A binder for this site on aspartate aminotransferase from Actinomycetes has to cover exposed aromatic and aliphatic side chains while accommodating the charged groups among them. The starting design is a helical minibinder of 92 residues.

Target: MRSAKQYLTYVSSGPFQYAVAEALSLPDTYFAAFREDMLAKRDLLAAGLEEAGFQVFRPAGTYFITTDIRPLGAALSKEGDGFAFCRALPERAGVVAIPNAVFYDHREAGAPFVRFAFCKRLDVLTEAVARLKRLAP

Starting binder: GLEEYLEEFYKYFSNEELRDELQQYFAANVFGEEGGDVSVSEVKSAFESLAKKMKNKKVEEFKKALFSELGARGLPFISADKLMAIISLSFQ

Predicted starting complex, target first:
Amino acid sequence: MRSAKQYLTYVSSGPFQYAVAEALSLPDTYFAAFREDMLAKRDLLAAGLEEAGFQVFRPAGTYFITTDIRPLGAALSKEGDGFAFCRALPERAGVVAIPNAVFYDHREAGAPFVRFAFCKRLDVLTEAVARLKRLAP
Amino acid sequence: GLEEYLEEFYKYFSNEELRDELQQYFAANVFGEEGGDVSVSEVKSAFESLAKKMKNKKVEEFKKALFSELGARGLPFISADKLMAIISLSFQ
């Protein structure tokens, strides 16, 4: 930033420009700590999903958990239909998940595998786990 | 119906809800299971698709800011960890 010229016409918009620029300048240790925080949230959500009756695949991805929904039976949709399950989930449990088949271009069937993300505040994840446990027997 | 509901849904997302939606979308559509570096051009393509669906002013502003800064730095790749952290910091 040059001090020789300051003809600021601030037109509201730009907090993202500064936030992105600052974030890109952060040291690697910041991003390592961010990852560790996310892994703690992953472990919390994974445990909650298992308690709710999902089969959780391990090891999980860094930023998502893959599950099999078949142990839940027909709790939200017909058994094993991951698309129908994910379609119903936001309204019924306040949680968003994605059918795993969307990651494999050649897979269209209602595969029973569902991916959960956990990049949320801890209190939001805790409530989501409580709601998921209520959906399953 | 549900499609109409989802479109209106995005208009009223808080910063936290926008952050969560962006991060989940990239985790689902861009990142591999191990994380690691992802192509900036792939991130841009995925983000263009998401932004068209969301029709949200903050998402458009963030998209412009992100790719302006990545372009200014000439970065062909960005780590998944870095992209996720940038989203979190931008939508605090």

Structures and binding changes alike are computed for each variant, not measured. Each candidate is made from, and compared with, the best design so far, called the template. Mutated residues always belong to the binder.

## Candidate 1

Ser88 to Ala, in helix 5, is predicted to be tolerated. Both side chains rest against target Phe34, so the hydroxyl appears dispensable. The starting design remains the template.

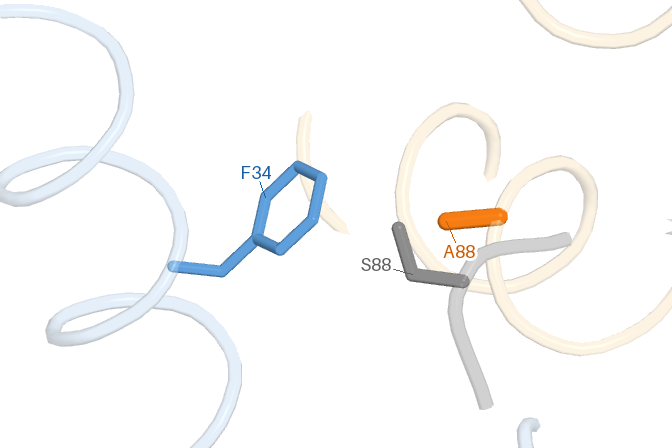
Ser88 to Ala beside Phe34, with the old side chain gray, the new one orange and the target blue. Dashes in these pictures mark polar contacts in a single prediction; the description keeps to bonds found in a majority of the models.

## Candidate 2

Glu16 to Gln, Asp20 to Trp and Ala80 to Leu are together predicted to diminish binding, and are dropped. In helix 2, Asp20 trades its salt bridge with target Lys120 for tryptophan packing on target Ile98 and Arg115 through Ala117. Leu80 reaches target Tyr63, while position 16 makes no steady contact. The lost charge pair may outweigh the added packing.

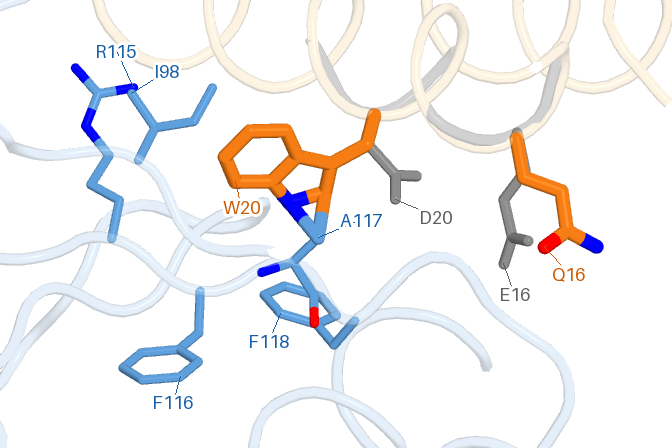
Asp20 to Trp and Glu16 to Gln, overlaid near target Ile98 and Arg115 through Phe118.

## Candidate 3

Ala80 to Gln is predicted to boost binding. Alanine hardly reaches target Tyr63 from helix 5, whereas the longer glutamine lies against it, probably covering the ring while keeping a polar tip available to water. Binder Phe31 loses its own contact with that ring. This becomes the template.

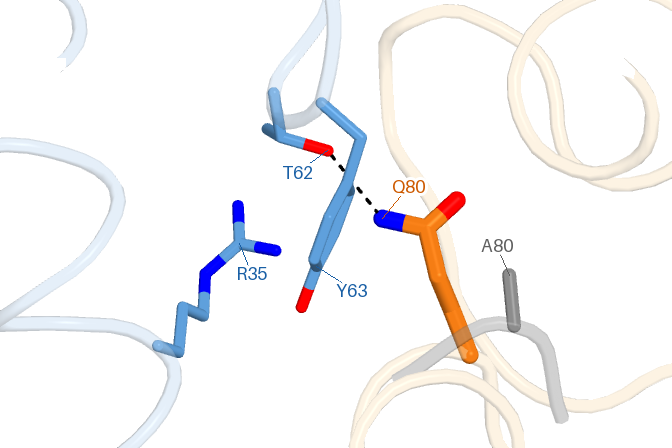
Ala80 to Gln with target Arg35, Thr62 and Tyr63.

## Candidate 4

Ala27 to Val, Ser68 to Asn and Ser88 to Tyr leave predicted binding about level. Val27 keeps the contacts with target Tyr63 and Phe64. Tyr88 adds target Cys119 to its Phe34 contact, but Asn68 loses serine's hydrogen bond to target Gln17. Gains and losses may cancel, and the template stands.

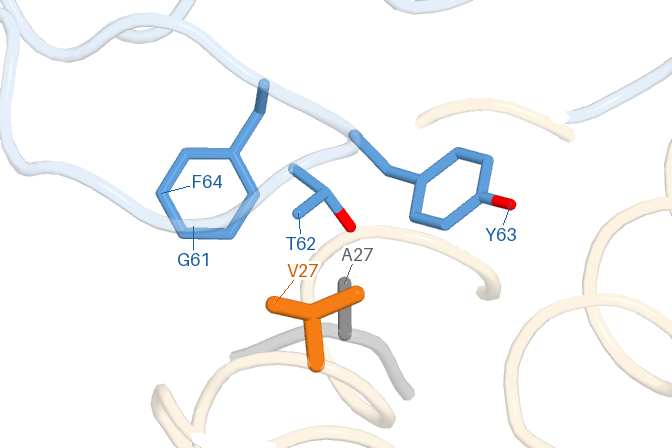
Ala27 to Val beside target Tyr63 and Phe64.

## Candidate 5

For Phe9 to Arg, Glu21 to Leu and Ile86 to Val, the predicted effect is positive. Leu21 in helix 2 meets target Ile98 and Phe103 as glutamate did, plausibly suiting these nonpolar neighbours better than a charge. Val86 retains target Val20, Ala23 and Leu24, while Arg9 gives up phenylalanine's contact with target Ile98. Binder Arg73 also gains hydrogen bonds to target Ser25 and the Ala21 backbone. No single mutation can be credited, and all three enter the template.

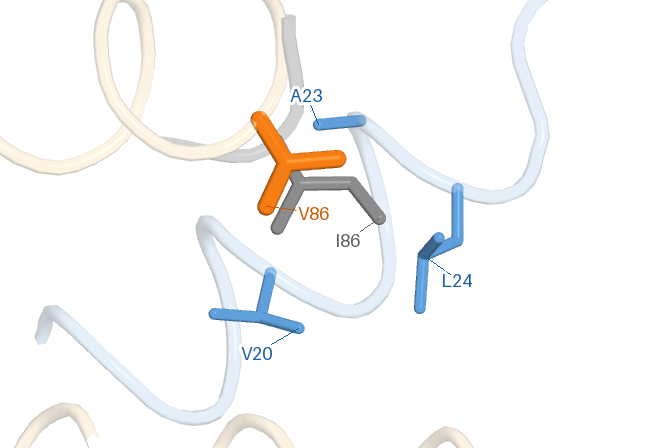
Ile86 to Val against target Val20, Ala23 and Leu24.

## Candidate 6

Leu21 to Phe, Phe26 to Met and Gln80 to Glu are predicted to be severely damaging, and are discarded. The model cannot place this binder reliably, so its contacts are unknown. Phe21 might crowd target Ile98 and Phe103, or a charge might suit target Tyr63 poorly. Phe26 has no steady target contact but could support the fold.

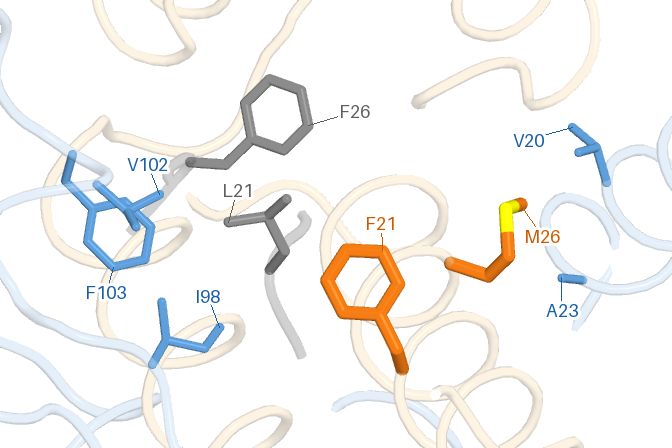
Leu21 to Phe and Phe26 to Met on the template's pose, near target Ile98, Val102 and Phe103.

## Candidate 7

Lys82 to Trp alone is predicted to diminish binding sharply. The template's lysine, in helix 5, lies against target Leu24 and Phe31. With tryptophan no dependable arrangement emerges, perhaps because a broad, rigid ring cannot replace a slender, charged chain. Lysine stays.

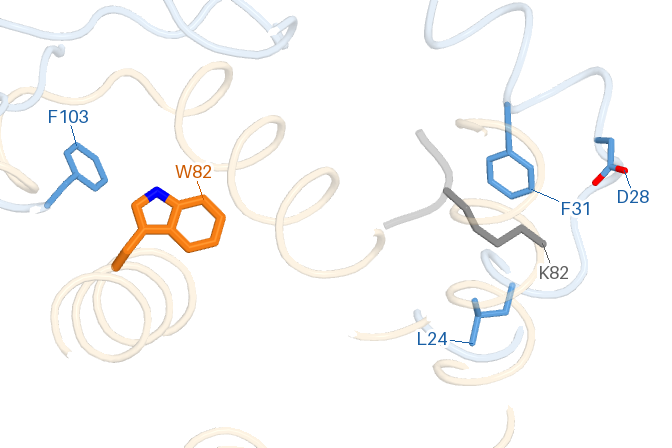
Lys82 to Trp on the template's pose, with target Leu24, Asp28, Phe31 and Phe103.

## Candidate 8

With Phe62 to Tyr, Glu69 to Val and Lys82 to Leu, the predicted effect is negative. In helix 4, Tyr62 still meets target Phe16 and Val20, and Val69 adds target Gln17 to Val20 and Ala21. Leu82 keeps lysine's partners. These largely preserved contacts do not explain the decline, and none of the mutations is kept.

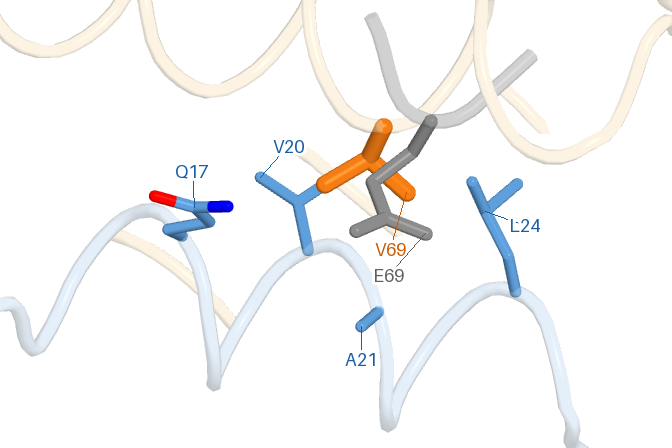
Glu69 to Val with target Gln17, Val20, Ala21 and Leu24.

## Candidate 9

Glu69 to Lys, Leu70 to His and Ala85 to Val are predicted to be tolerated. Positions 69 and 70 let go of most of their contacts with target Val20, Ala21 and Leu24. Val85 adds target Tyr30 to Phe31 and Phe34, which may compensate. The template is unchanged.

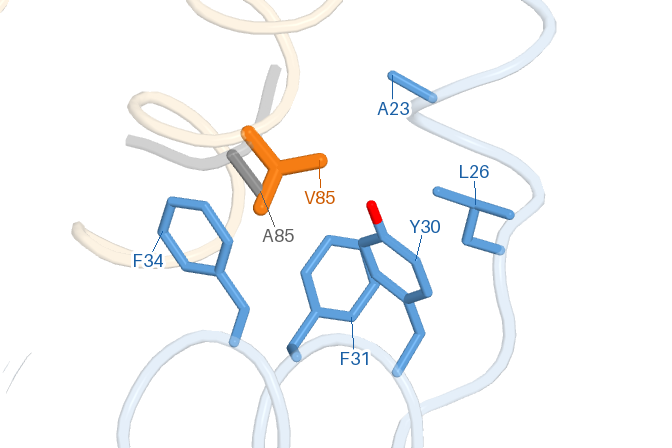
Ala85 to Val among target Tyr30, Phe31 and Phe34.

## Candidate 10

Leu2 to Val, Ala27 to Trp and Val86 to Trp are predicted to be highly damaging, and the binder's placement becomes uncertain. In the template, Leu2 touches target Phe83 and Val102, Ala27 touches target Phe64, and Val86 sits against the target helix bearing Val20. Two tryptophans replacing small interface residues probably overfill the space. All three mutations are rejected.

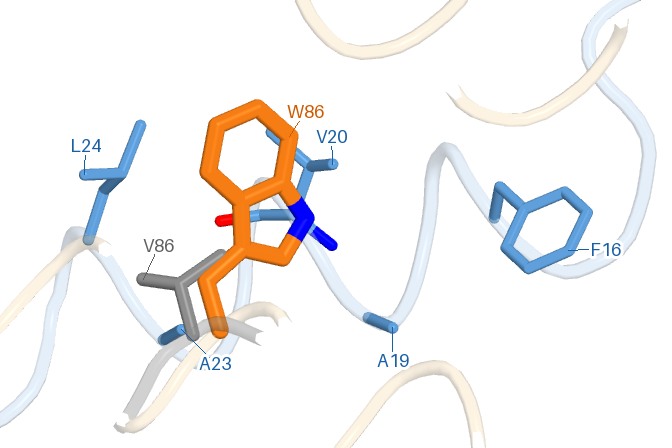
Val86 to Trp with target Phe16, Ala19, Val20, Ala23 and Leu24.

## Candidate 11

Glu16 to Lys, Gln24 to Met and Ala85 to Leu are predicted to diminish binding. Met24 and Leu85 each touch more target residues than before. However, Glu16 forms a salt bridge with target Lys120 in this template, and Lys16 instead puts a positive charge near target Arg121. Repulsion is a plausible cause, though not isolated. The template stays.

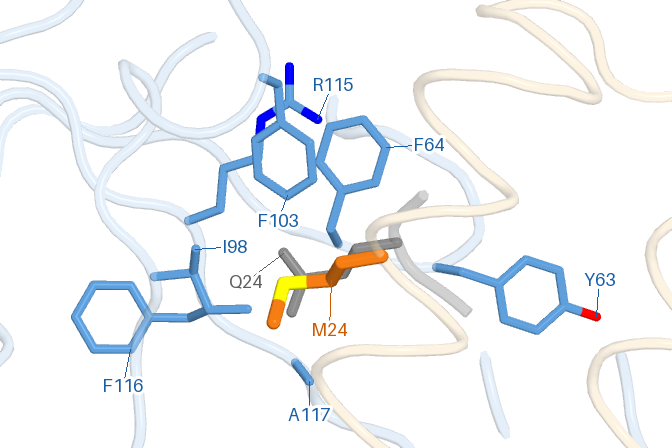
Gln24 to Met among target Phe64, Ile98, Phe103 and Arg115 through Ala117.

## Candidate 12

Gln23 to Met, Ser88 to Ala and Ser90 to Ala are predicted to be advantageous, and form the new template. Met23 keeps target Cys119 and extends to Phe34, a suitable partner for its flexible, nonpolar chain. Ala88 and Ala90 stay against target Phe34 and Phe16, respectively. Binder Gln24 also gains a hydrogen bond to the backbone of target Phe116. Ser88 to Ala alone made little difference earlier, so the other two mutations, or the combination, likely matter more.

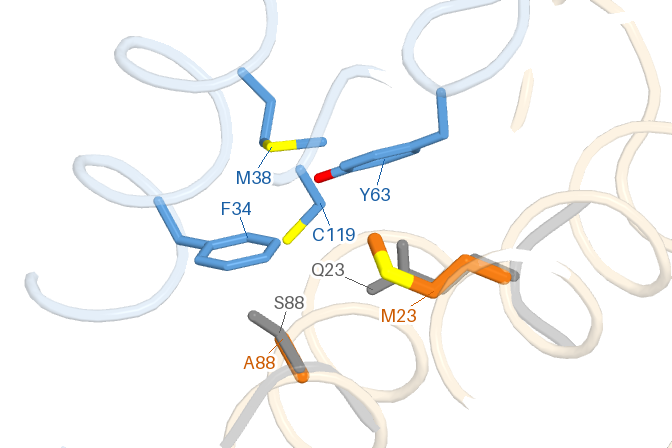
Gln23 to Met and Ser88 to Ala with target Phe34, Met38, Tyr63 and Cys119.

## Candidate 13

For Glu42 to Ala, Gly71 to Ala and Pro76 to Lys, the predicted effect is strongly negative, with no trustworthy complex. None of these positions contacts the target steadily in the template. Gly71 in helix 4 and Pro76 in the following loop may instead shape the turn that positions helix 5. The mutations are set aside.

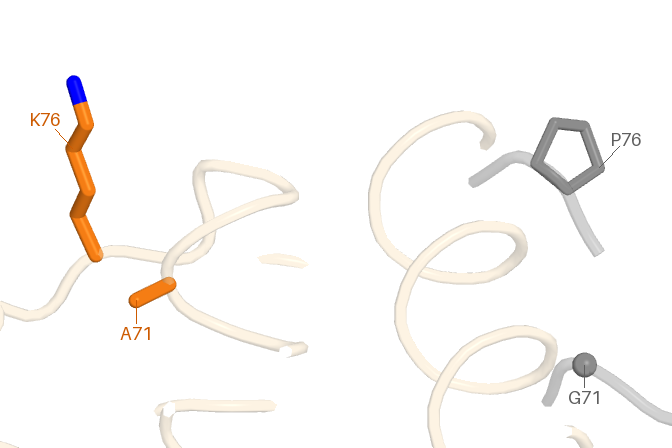
Gly71 to Ala and Pro76 to Lys on the template's pose, with no target residue close enough to draw.

## Candidate 14

Arg19 to Gln, Gln24 to Met and Val86 to Met are predicted to be damaging, and are not kept. Gln19 preserves a hydrogen bond to the backbone of target Cys119 but loses arginine's packing there. Met24 touches more residues yet cannot make glutamine's hydrogen bond to target Phe116. Met86 keeps valine's partners, while binder Arg73 loses both its hydrogen bonds. These polar losses may explain the decline.

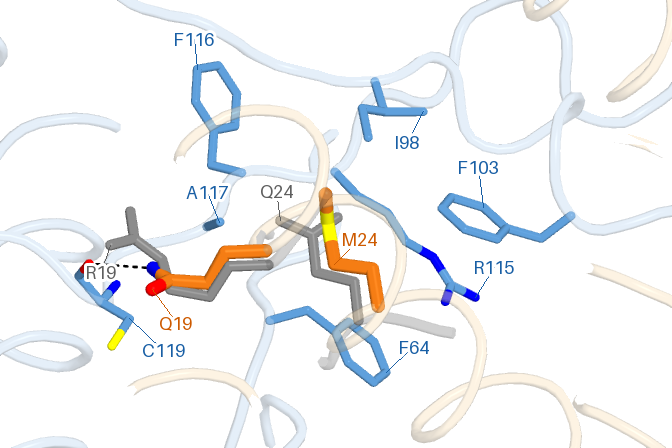
Gln24 to Met and Arg19 to Gln near target Phe64, Ile98, Phe116 and Cys119.

## Candidate 15

Phe13 to His is predicted to be neutral. Neither ring makes steady target contact from this loop, which probably explains the indifference. The template keeps phenylalanine.

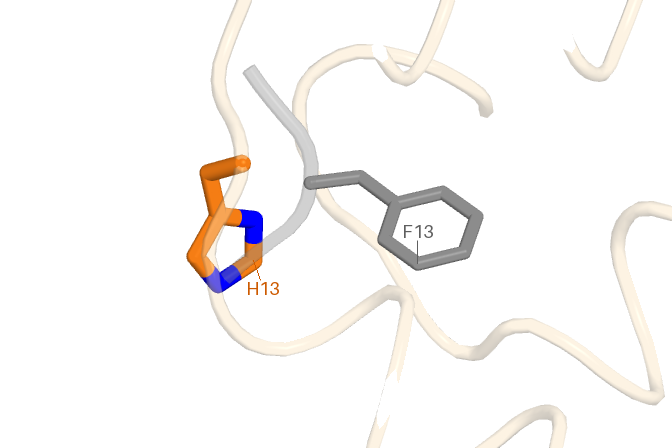
Phe13 to His, with no target residue close enough to draw.

## Candidate 16

Tyr12 to His leaves predicted binding essentially unchanged. This loop position has no lasting target contact either way, and losing the hydrogen bond from binder Ser68 to target Gln17 carries no evident cost. Tyrosine stays.

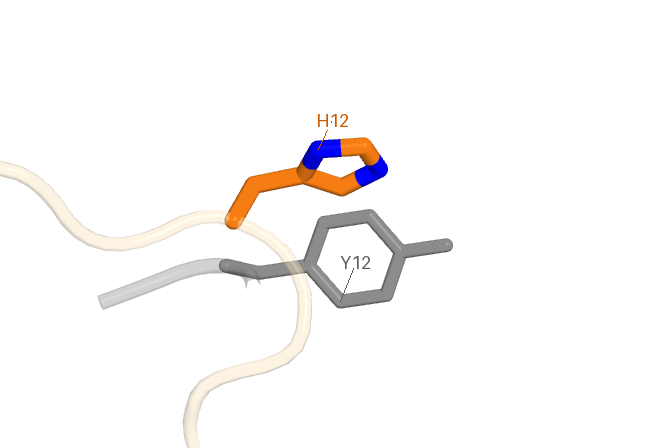
Tyr12 to His, with no target residue near enough to show.

## What the target wants

The best design is candidate 12, which accumulates the mutations of candidates 3, 5 and 12. It is predicted to bind far better than the start, with a confidently modelled interface.

Final binder: GLEEYLEERYKYFSNEELRDLLMQYFAANVFGEEGGDVSVSEVKSAFESLAKKMKNKKVEEFKKALFSELGARGLPFISQDKLMAVIALAFQ

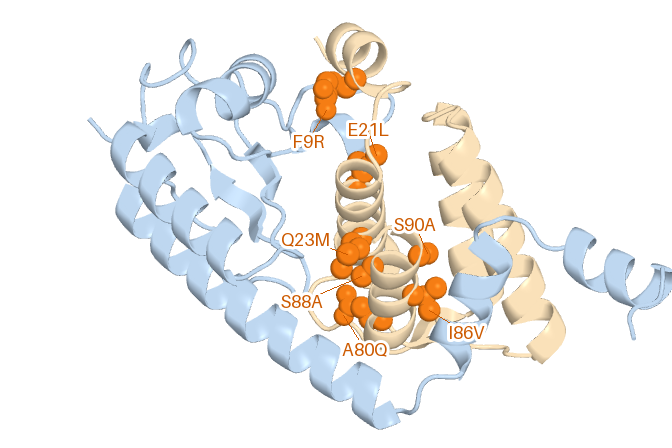
The final complex, with the target pale blue, the binder pale orange and side chains that differ from the start as orange spheres.

Binder helices 2, 4 and 5 carry most of the interface. The predictions favor nonpolar side chains matched to the available space: Leu21 against target Ile98 and Phe103, Met23 and Ala85 against target Phe34, Val86 against target Val20, Ala23 and Leu24, and Phe62 and Ala90 against target Phe16. Position 88 is more forgiving.

They also favor keeping polar residues at specific spots: Gln80 on target Tyr63, Lys82 on target Leu24 and Phe31, Gln24 at the target backbone, and the acids Glu16 and Asp20 near target Lys120 and Asp81 near target Arg35.

The predictions argue against tryptophan at position 82. Less certainly, because these mutations come in groups, they disfavor bulky residues at 27 and 86, methionine at 24, positive charge at 16, and altering Gly71 and Pro76. Extra contacts alone are a poor guide to predicted binding.